# Substitutions in a minibinder against a bacterial PIN domain nuclease

The target is a bacterial PIN domain nuclease.

Target sequence: MRLLLDTHIWIWSHAEAHKLSSEVARELTNPQNERYLSAVSVWETILLLEKKRIRSKGDFLDWFKRSKLALGLIEVPLNWEIAREIRYTTLGYRDPADRFLVATAKVYDLTLVTADERLMHIPGLKVLANR

Starting binder sequence: QKIVELEFSVYSIPFRYSLNRIFYDVYKDAKKKGYSLEEAKELIRQAAAKIIEKAGGGSEEFAKNARKVLNEFLDEIDKQ

Co-folded model of the target and the binder:
């Protein structure tokens, strides 16, 4: 599987793995699967750091480099194709990050890993649901 | 509200994935060399023992969690 981690799934994988279902944990730790991370999720994590909702020991960029290596994360940049895809989402004016993540998953044919029920029923979106 | 710590621990997904990746590489190499499933499993057990010895620092928690990941991996390849 080609897995796109939503921001909370990525954070939980490091800090609160008990919040991941056994199915999600198995797929995220399967060496035959690929783990993708959007630039949007890096941006969201920086916002959570600024709001004091999360904390890193030491420099966040050093932690992020270690996370990339430890999970074998494949970077997914934002680009014009993703931005154009947003107008076909059914999310309306929901959180811009969710809209970008859904568009990213569709453009790159990735399976979105998420616990958000509202993202699980979007037409044309492949989802690995964390229930 | 609790502040979430961004860390690496023996309970984390990165820990489990790093072990599974090593075990899978040993498994693939054994398969390529024509080893039986039981021979491959023994090579994987030996890899886990080396990791616990060299990286575990004598920690019982490390050893316990590494063996848990090992046993889950061995169970998965038995289903194939």
């Amino acid at each position: 599987m080609r897995l796109l981690l939503d921001t909370h799934i990525w954070i939980w994988s490091h800090a609160e793995a008990h919040k991941l279902s056994s199915e999600v944990a198995r797929e995220l730790t399967n060496p035959q699967n690929e783990r993708y991370l959007s630039a949007v999720s890096v941006w969201e994590t920086i916002l959570l750091l600024e709001k004091k909702r999360i904390r890193s020991k030491g420099d966040f960029l050093d932690w992020f480099k270690r996370s990339k290596l430890a999970l074998g994360l494949i970077e997914v940049p934002l680009n014009w194709e993703i931005a154009r895809e947003i107008r076909y989402t059914t999310l309306g004016y929901r959180d811009p990050a969710d809209r970008f993540l859904v568009a990213t998953a569709k453009v790159y044919d990735l399976t979105l890993v998420t616990a958000d029920e509202r993202l699980m029923h979007i037409p044309g979106l492949k989802v690995l649901a964390n229930r | 509200q609790k502040i979430v710590e961004l860390e690496f621990s023996v309970y984390s997904i990165p820990f489990r994935y790093s072990l599974n990746r090593i075990f899978y590489d040993v498994y693939k190499d054994a398969k390529k060399k024509g080893y039986s499933l039981e021979e491959a499993k023994e090579l994987i057990r030996q890899a886990a023992a080396k990791i616990i010895e060299k990286a575990g620092g004598g920690s019982e928690e490390f050893a316990k969690n590494a063996r848990k990941v090992l046993n889950e991996f061995l169970d998965e390849i038995d289903k194939q």

All structures and binding outcomes here are computed predictions, not measurements.

## 1. Positions 17 and 55

The first mutant changes the binder's Y to L at position 17 and A to E at position 55, and is predicted to stabilize the complex, becoming the incumbent. On the first helix, L17 keeps tyrosine's contacts with target T29, R35 and L71, but loses A70 and the hydrogen bond to R35. The smaller side chain may make room for binder R21, which now hydrogen-bonds to the target's A70 backbone. Position 55 makes no lasting target contact, though its contribution cannot be separated.

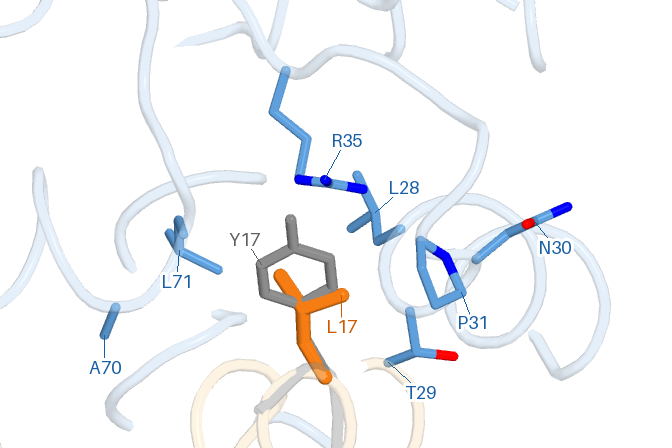
Y to L at position 17 near target T29, R35 and L71, with the old side chain gray, the new one orange and target residues blue. These views use one predicted model apiece and draw its polar contacts as dashes; some don't hold up in repeat predictions, and the text doesn't count them.

## 2. Position 13

Changing I to K at position 13 is predicted to destabilize the complex severely. The incumbent's I13, on the first helix, nestles among target S13, L20, A25, L28 and T29. The mutant cannot be placed reliably, plausibly because this largely nonpolar pocket accommodates a charge poorly.

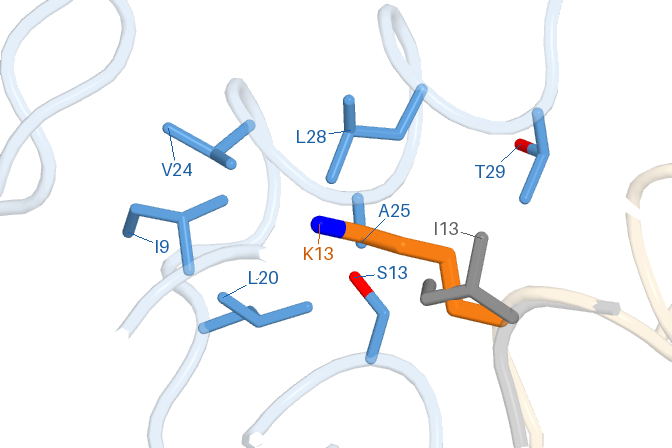
I to K at position 13, overlaid on the earlier pose, near target L20, A25 and L28.

## 3. Positions 4 and 5

V to P at position 4 with E to V at position 5 leaves predicted stability about unchanged, so the incumbent stays. In the binder's N-terminal loop, P4 still touches target E16 and I54 but, lacking an amide hydrogen, loses the backbone bond to R53. V5 trades a salt bridge with target R55 for packing against R55 and K57.

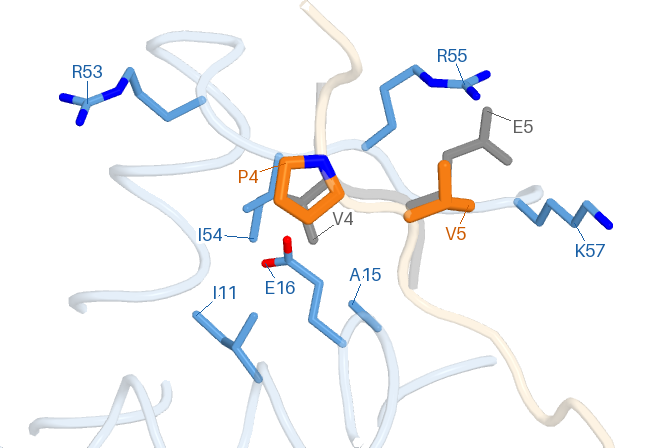
V to P at position 4 and E to V at position 5, near target E16, I54, R55 and K57.

## 4. Positions 4 and 17

Pairing V to P at position 4 with L to H at position 17 is predicted to destabilize the complex. P4 behaves as before, while H17 keeps leucine's neighbors and hydrogen-bonds to target R35. Since proline was tolerated in mutant 3, the polar histidine is the likelier liability.

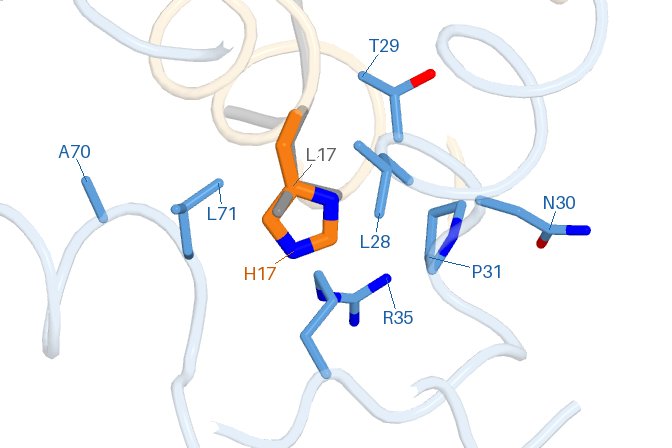
L to H at position 17, near target T29, R35 and L71.

## 5. Positions 4 and 13

With V to Y at position 4 and I to N at position 13, the complex is predicted to be strongly destabilized. Y4 reaches additional target residues, I11, W12 and A15, and hydrogen-bonds to W12. The small, polar N13 loses target L20, A25 and L28, and vacating that pocket may outweigh anything tyrosine adds.

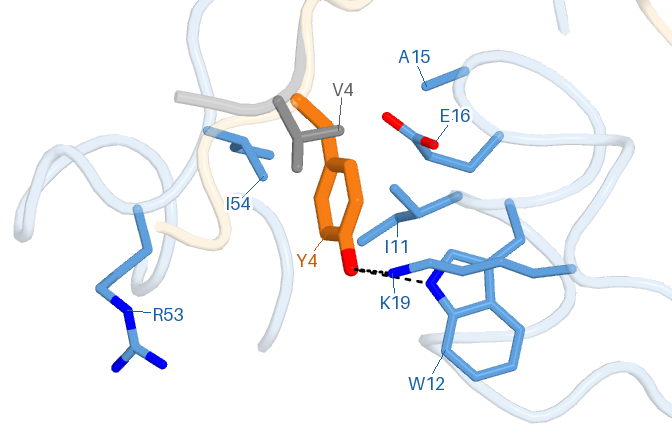
V to Y at position 4, near target I11, W12, A15 and E16.

## 6. Positions 6 and 13

L to I at position 6 and I to F at position 13 are together predicted to destabilize the complex greatly. I6 keeps most of leucine's contacts, including target I54, F60 and W63. F13 retains the pocket and adds target A17, while binder R21 loses its bond to target A70. The contacts offer no clear explanation, though the ring may fit awkwardly.

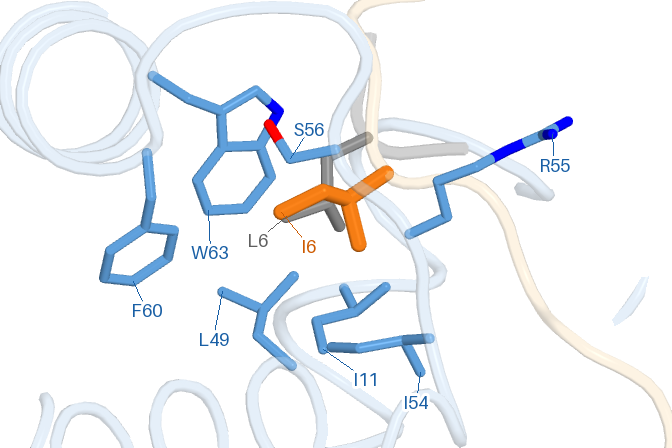
L to I at position 6, near target I54, F60 and W63.

## 7. Position 12

A lone substitution, S to T at position 12, is predicted to stabilize the complex, and this mutant becomes the incumbent. Both residues lie against target H14, just before the binder's first helix. Binder L6 exchanges target F60 for I11 and H14, and binder E7 gains backbone hydrogen bonding with H14. Threonine's branched side chain may steady the loop.

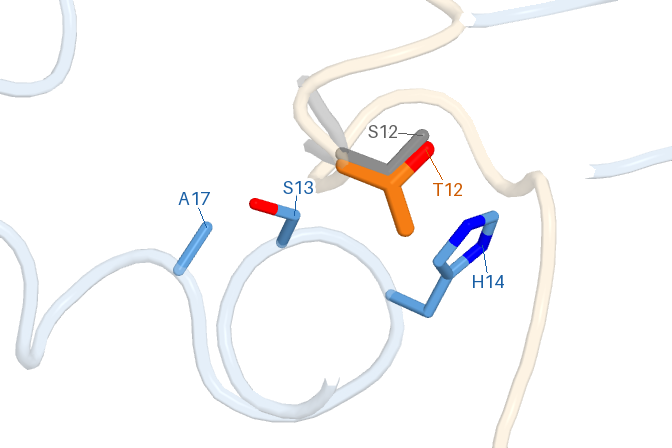
S to T at position 12, near target S13, H14 and A17.

## 8. Positions 6 and 13

A large destabilization is predicted for L to W at position 6 with I to T at position 13. W6 loses target I54, S56 and the backbone bond to R55, lying instead against H14, W63 and A70. T13 hydrogen-bonds to the target's S13 backbone but no longer reaches L20 or A25. Either loss of nonpolar packing could be responsible.

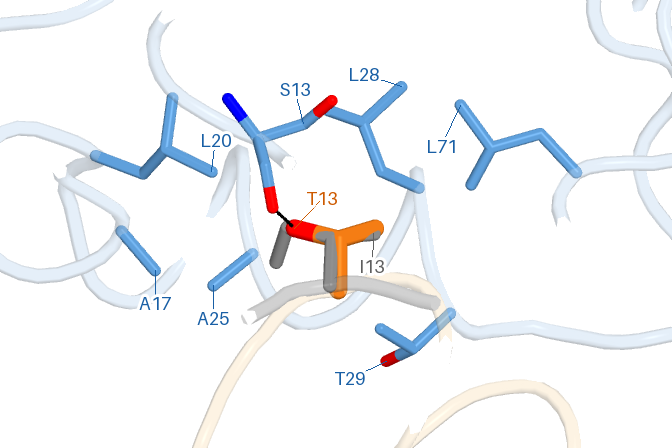
I to T at position 13, near target S13, L20, A25 and L28.

## 9. Positions 6 and 8

L to T at position 6 with F to Y at position 8 has little effect on predicted stability and is not kept. T6 touches only target H14. Y8 makes no persistent contact, whereas F8 lay against target H14, W63, R66, S67 and A70. The contacts do not explain why so much loop packing can be lost so cheaply.

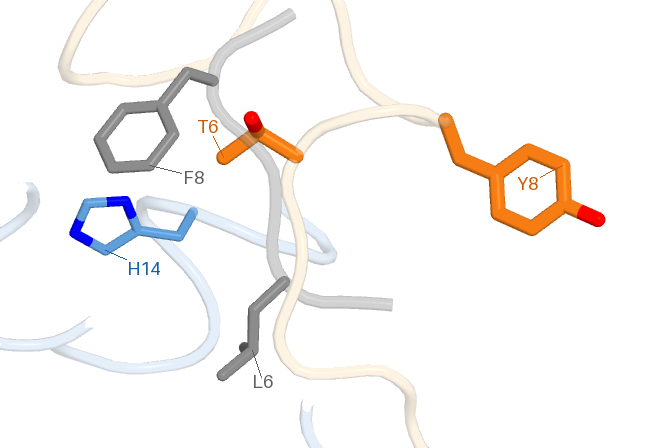
L to T at position 6 and F to Y at position 8 near target H14, with the old binder overlaid on the new pose.

## 10. Positions 13 and 17

This mutant combines I to V at position 13 with L to F at position 17 and is predicted to destabilize the complex. The shorter V13 gains target L71 but loses L20 and A25, while F17 has the same partners as leucine. An underfilled pocket is a plausible cause, although the ring may contribute.

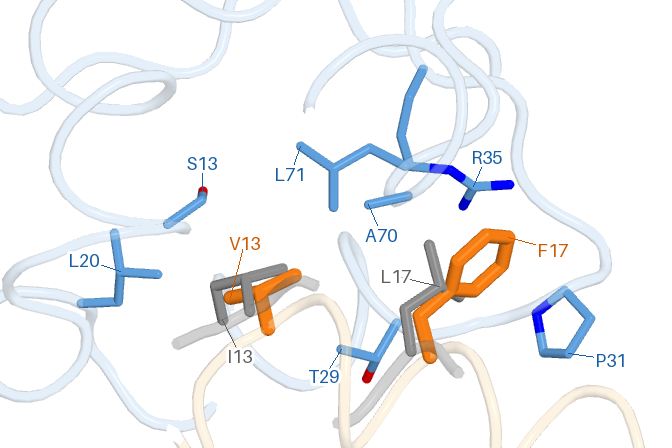
I to V at position 13 and L to F at position 17, near target L20, T29, R35 and L71.

## 11. Positions 3 and 7

Predicted stability scarcely moves with I to Q at position 3 and E to K at position 7, and the incumbent remains. Q3 gives up target I54 but hydrogen-bonds to the K52 backbone. K7 preserves the bonds to target H14, which use the binder's backbone and so can survive a charge reversal.

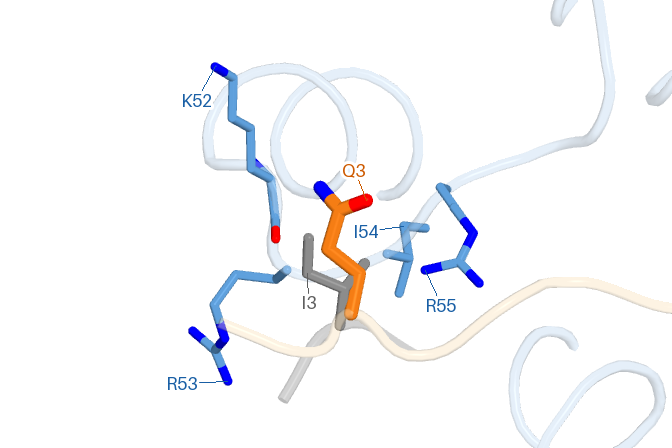
I to Q at position 3, near target K52, I54 and R55.

## 12. Position 7

E to D at position 7 is predicted to be roughly neutral and is not adopted. D7 loses its bonds to target H14 and forms a backbone hydrogen bond to W63. Binder S9 now bonds to the H14 backbone, perhaps compensating.

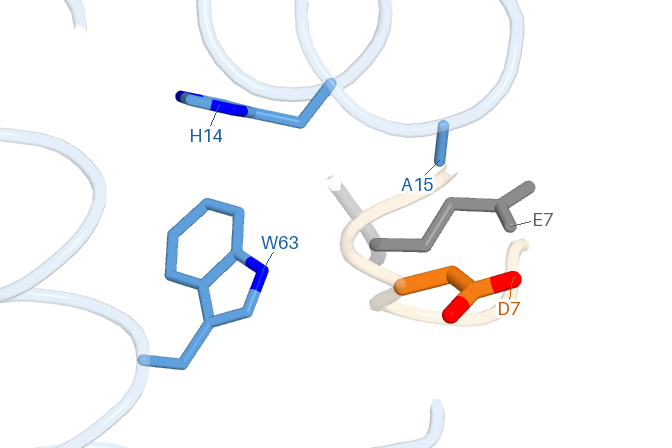
E to D at position 7, near target H14 and W63.

## 13. Positions 4 and 17

V to S at position 4 alongside L to Y at position 17 is predicted to destabilize the complex sharply. S4 hydrogen-bonds to target E16 but loses I54 and the backbone bond to R53. Y17 regains target A70 and its bond to R35. These new hydrogen bonds apparently do not compensate, but neither substitution is isolated.

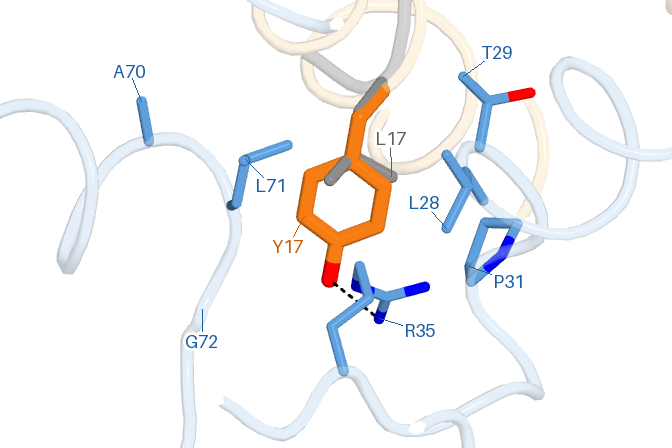
L to Y at position 17, near target T29, R35, A70 and L71.

## 14. Positions 4 and 9

V to P at position 4 with S to G at position 9 is predicted to stabilize the complex, giving a new incumbent. P4 again keeps target E16 and I54, and binder E5 gains contact with target K57. Neither residue at position 9 touches the target consistently. Glycine may ease a bend while proline stiffens the loop, though earlier proline mutants showed no gain.

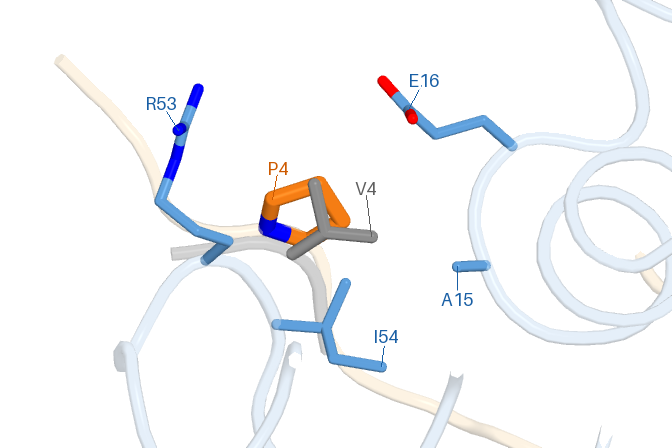
V to P at position 4, near target E16, R53 and I54.

## 15. Positions 12 and 16

Changing T to S at position 12 and R to G at position 16 is predicted to destabilize the complex. S12 loses target H14 and only grazes S13 and A17, while G16 keeps little of arginine's contact with target T29. The reversion undoes the substitution favored in mutant 7, and glycine may also loosen the helix.

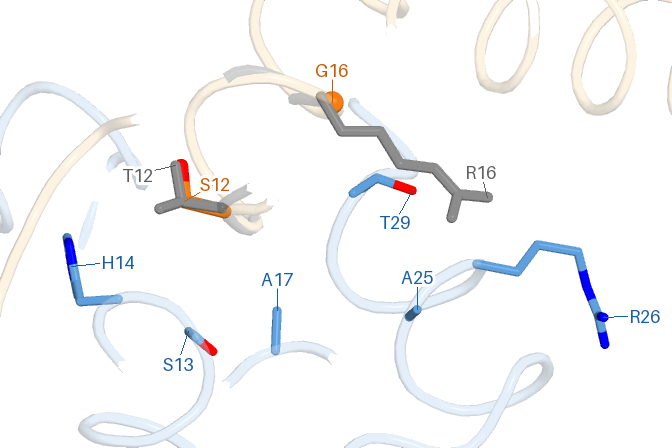
T to S at position 12 and R to G at position 16, near target H14 and T29.

## 16. Positions 14 and 21

For P to L at position 14 with R to D at position 21, the prediction is severe destabilization, with no dependable binding arrangement. In the incumbent, P14 sits against target H14, A70 and L71, while R21 touches target P31 and bonds to the A70 backbone. Leucine may disturb the start of the helix, and aspartate cannot donate arginine's hydrogen bond, although its charge should suit nearby target R35.

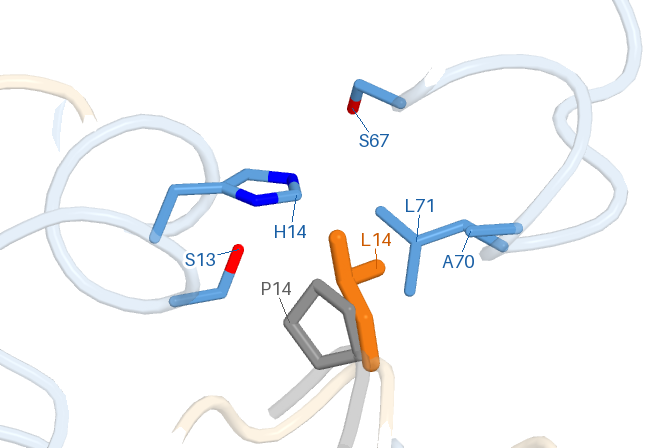
P to L at position 14, near target H14, A70 and L71.

## What the predictions favor

The best design is mutant 14, carrying P4, G9, T12, L17 and E55. Its complex is predicted to be far more stable than the starting one, and its interface is modelled with confidence.

Final binder sequence: QKIPELEFGVYTIPFRLSLNRIFYDVYKDAKKKGYSLEEAKELIRQAAAKIIEKEGGGSEEFAKNARKVLNEFLDEIDKQ

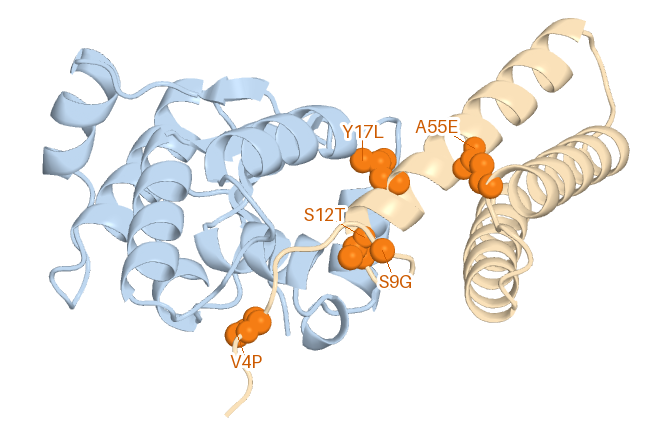
The final complex, with the target pale blue, the binder pale orange and side chains differing from the start as orange spheres.

The predictions favor an interface centered on the binder's first helix. Position 13 prefers isoleucine in the pocket by target L20, A25 and L28. Every mutant replacing it fares worse, although only lysine is tested alone. Position 17 favors leucine against target T29, R35 and L71 over aromatic or polar rings, even those that bond to R35. Threonine is preferred to serine at position 12, beside target H14. Binder P14, R16 and R21 seem worth keeping, on evidence from paired substitutions.

The N-terminal loop is more forgiving, tolerating changes at positions 3 and 5 through 8. The favored version has proline at position 4, against target I54, together with glycine at position 9. Above all, the predictions argue against charge or a poor fit at position 13, and against trading nonpolar packing there or at position 17 for a hydrogen bond.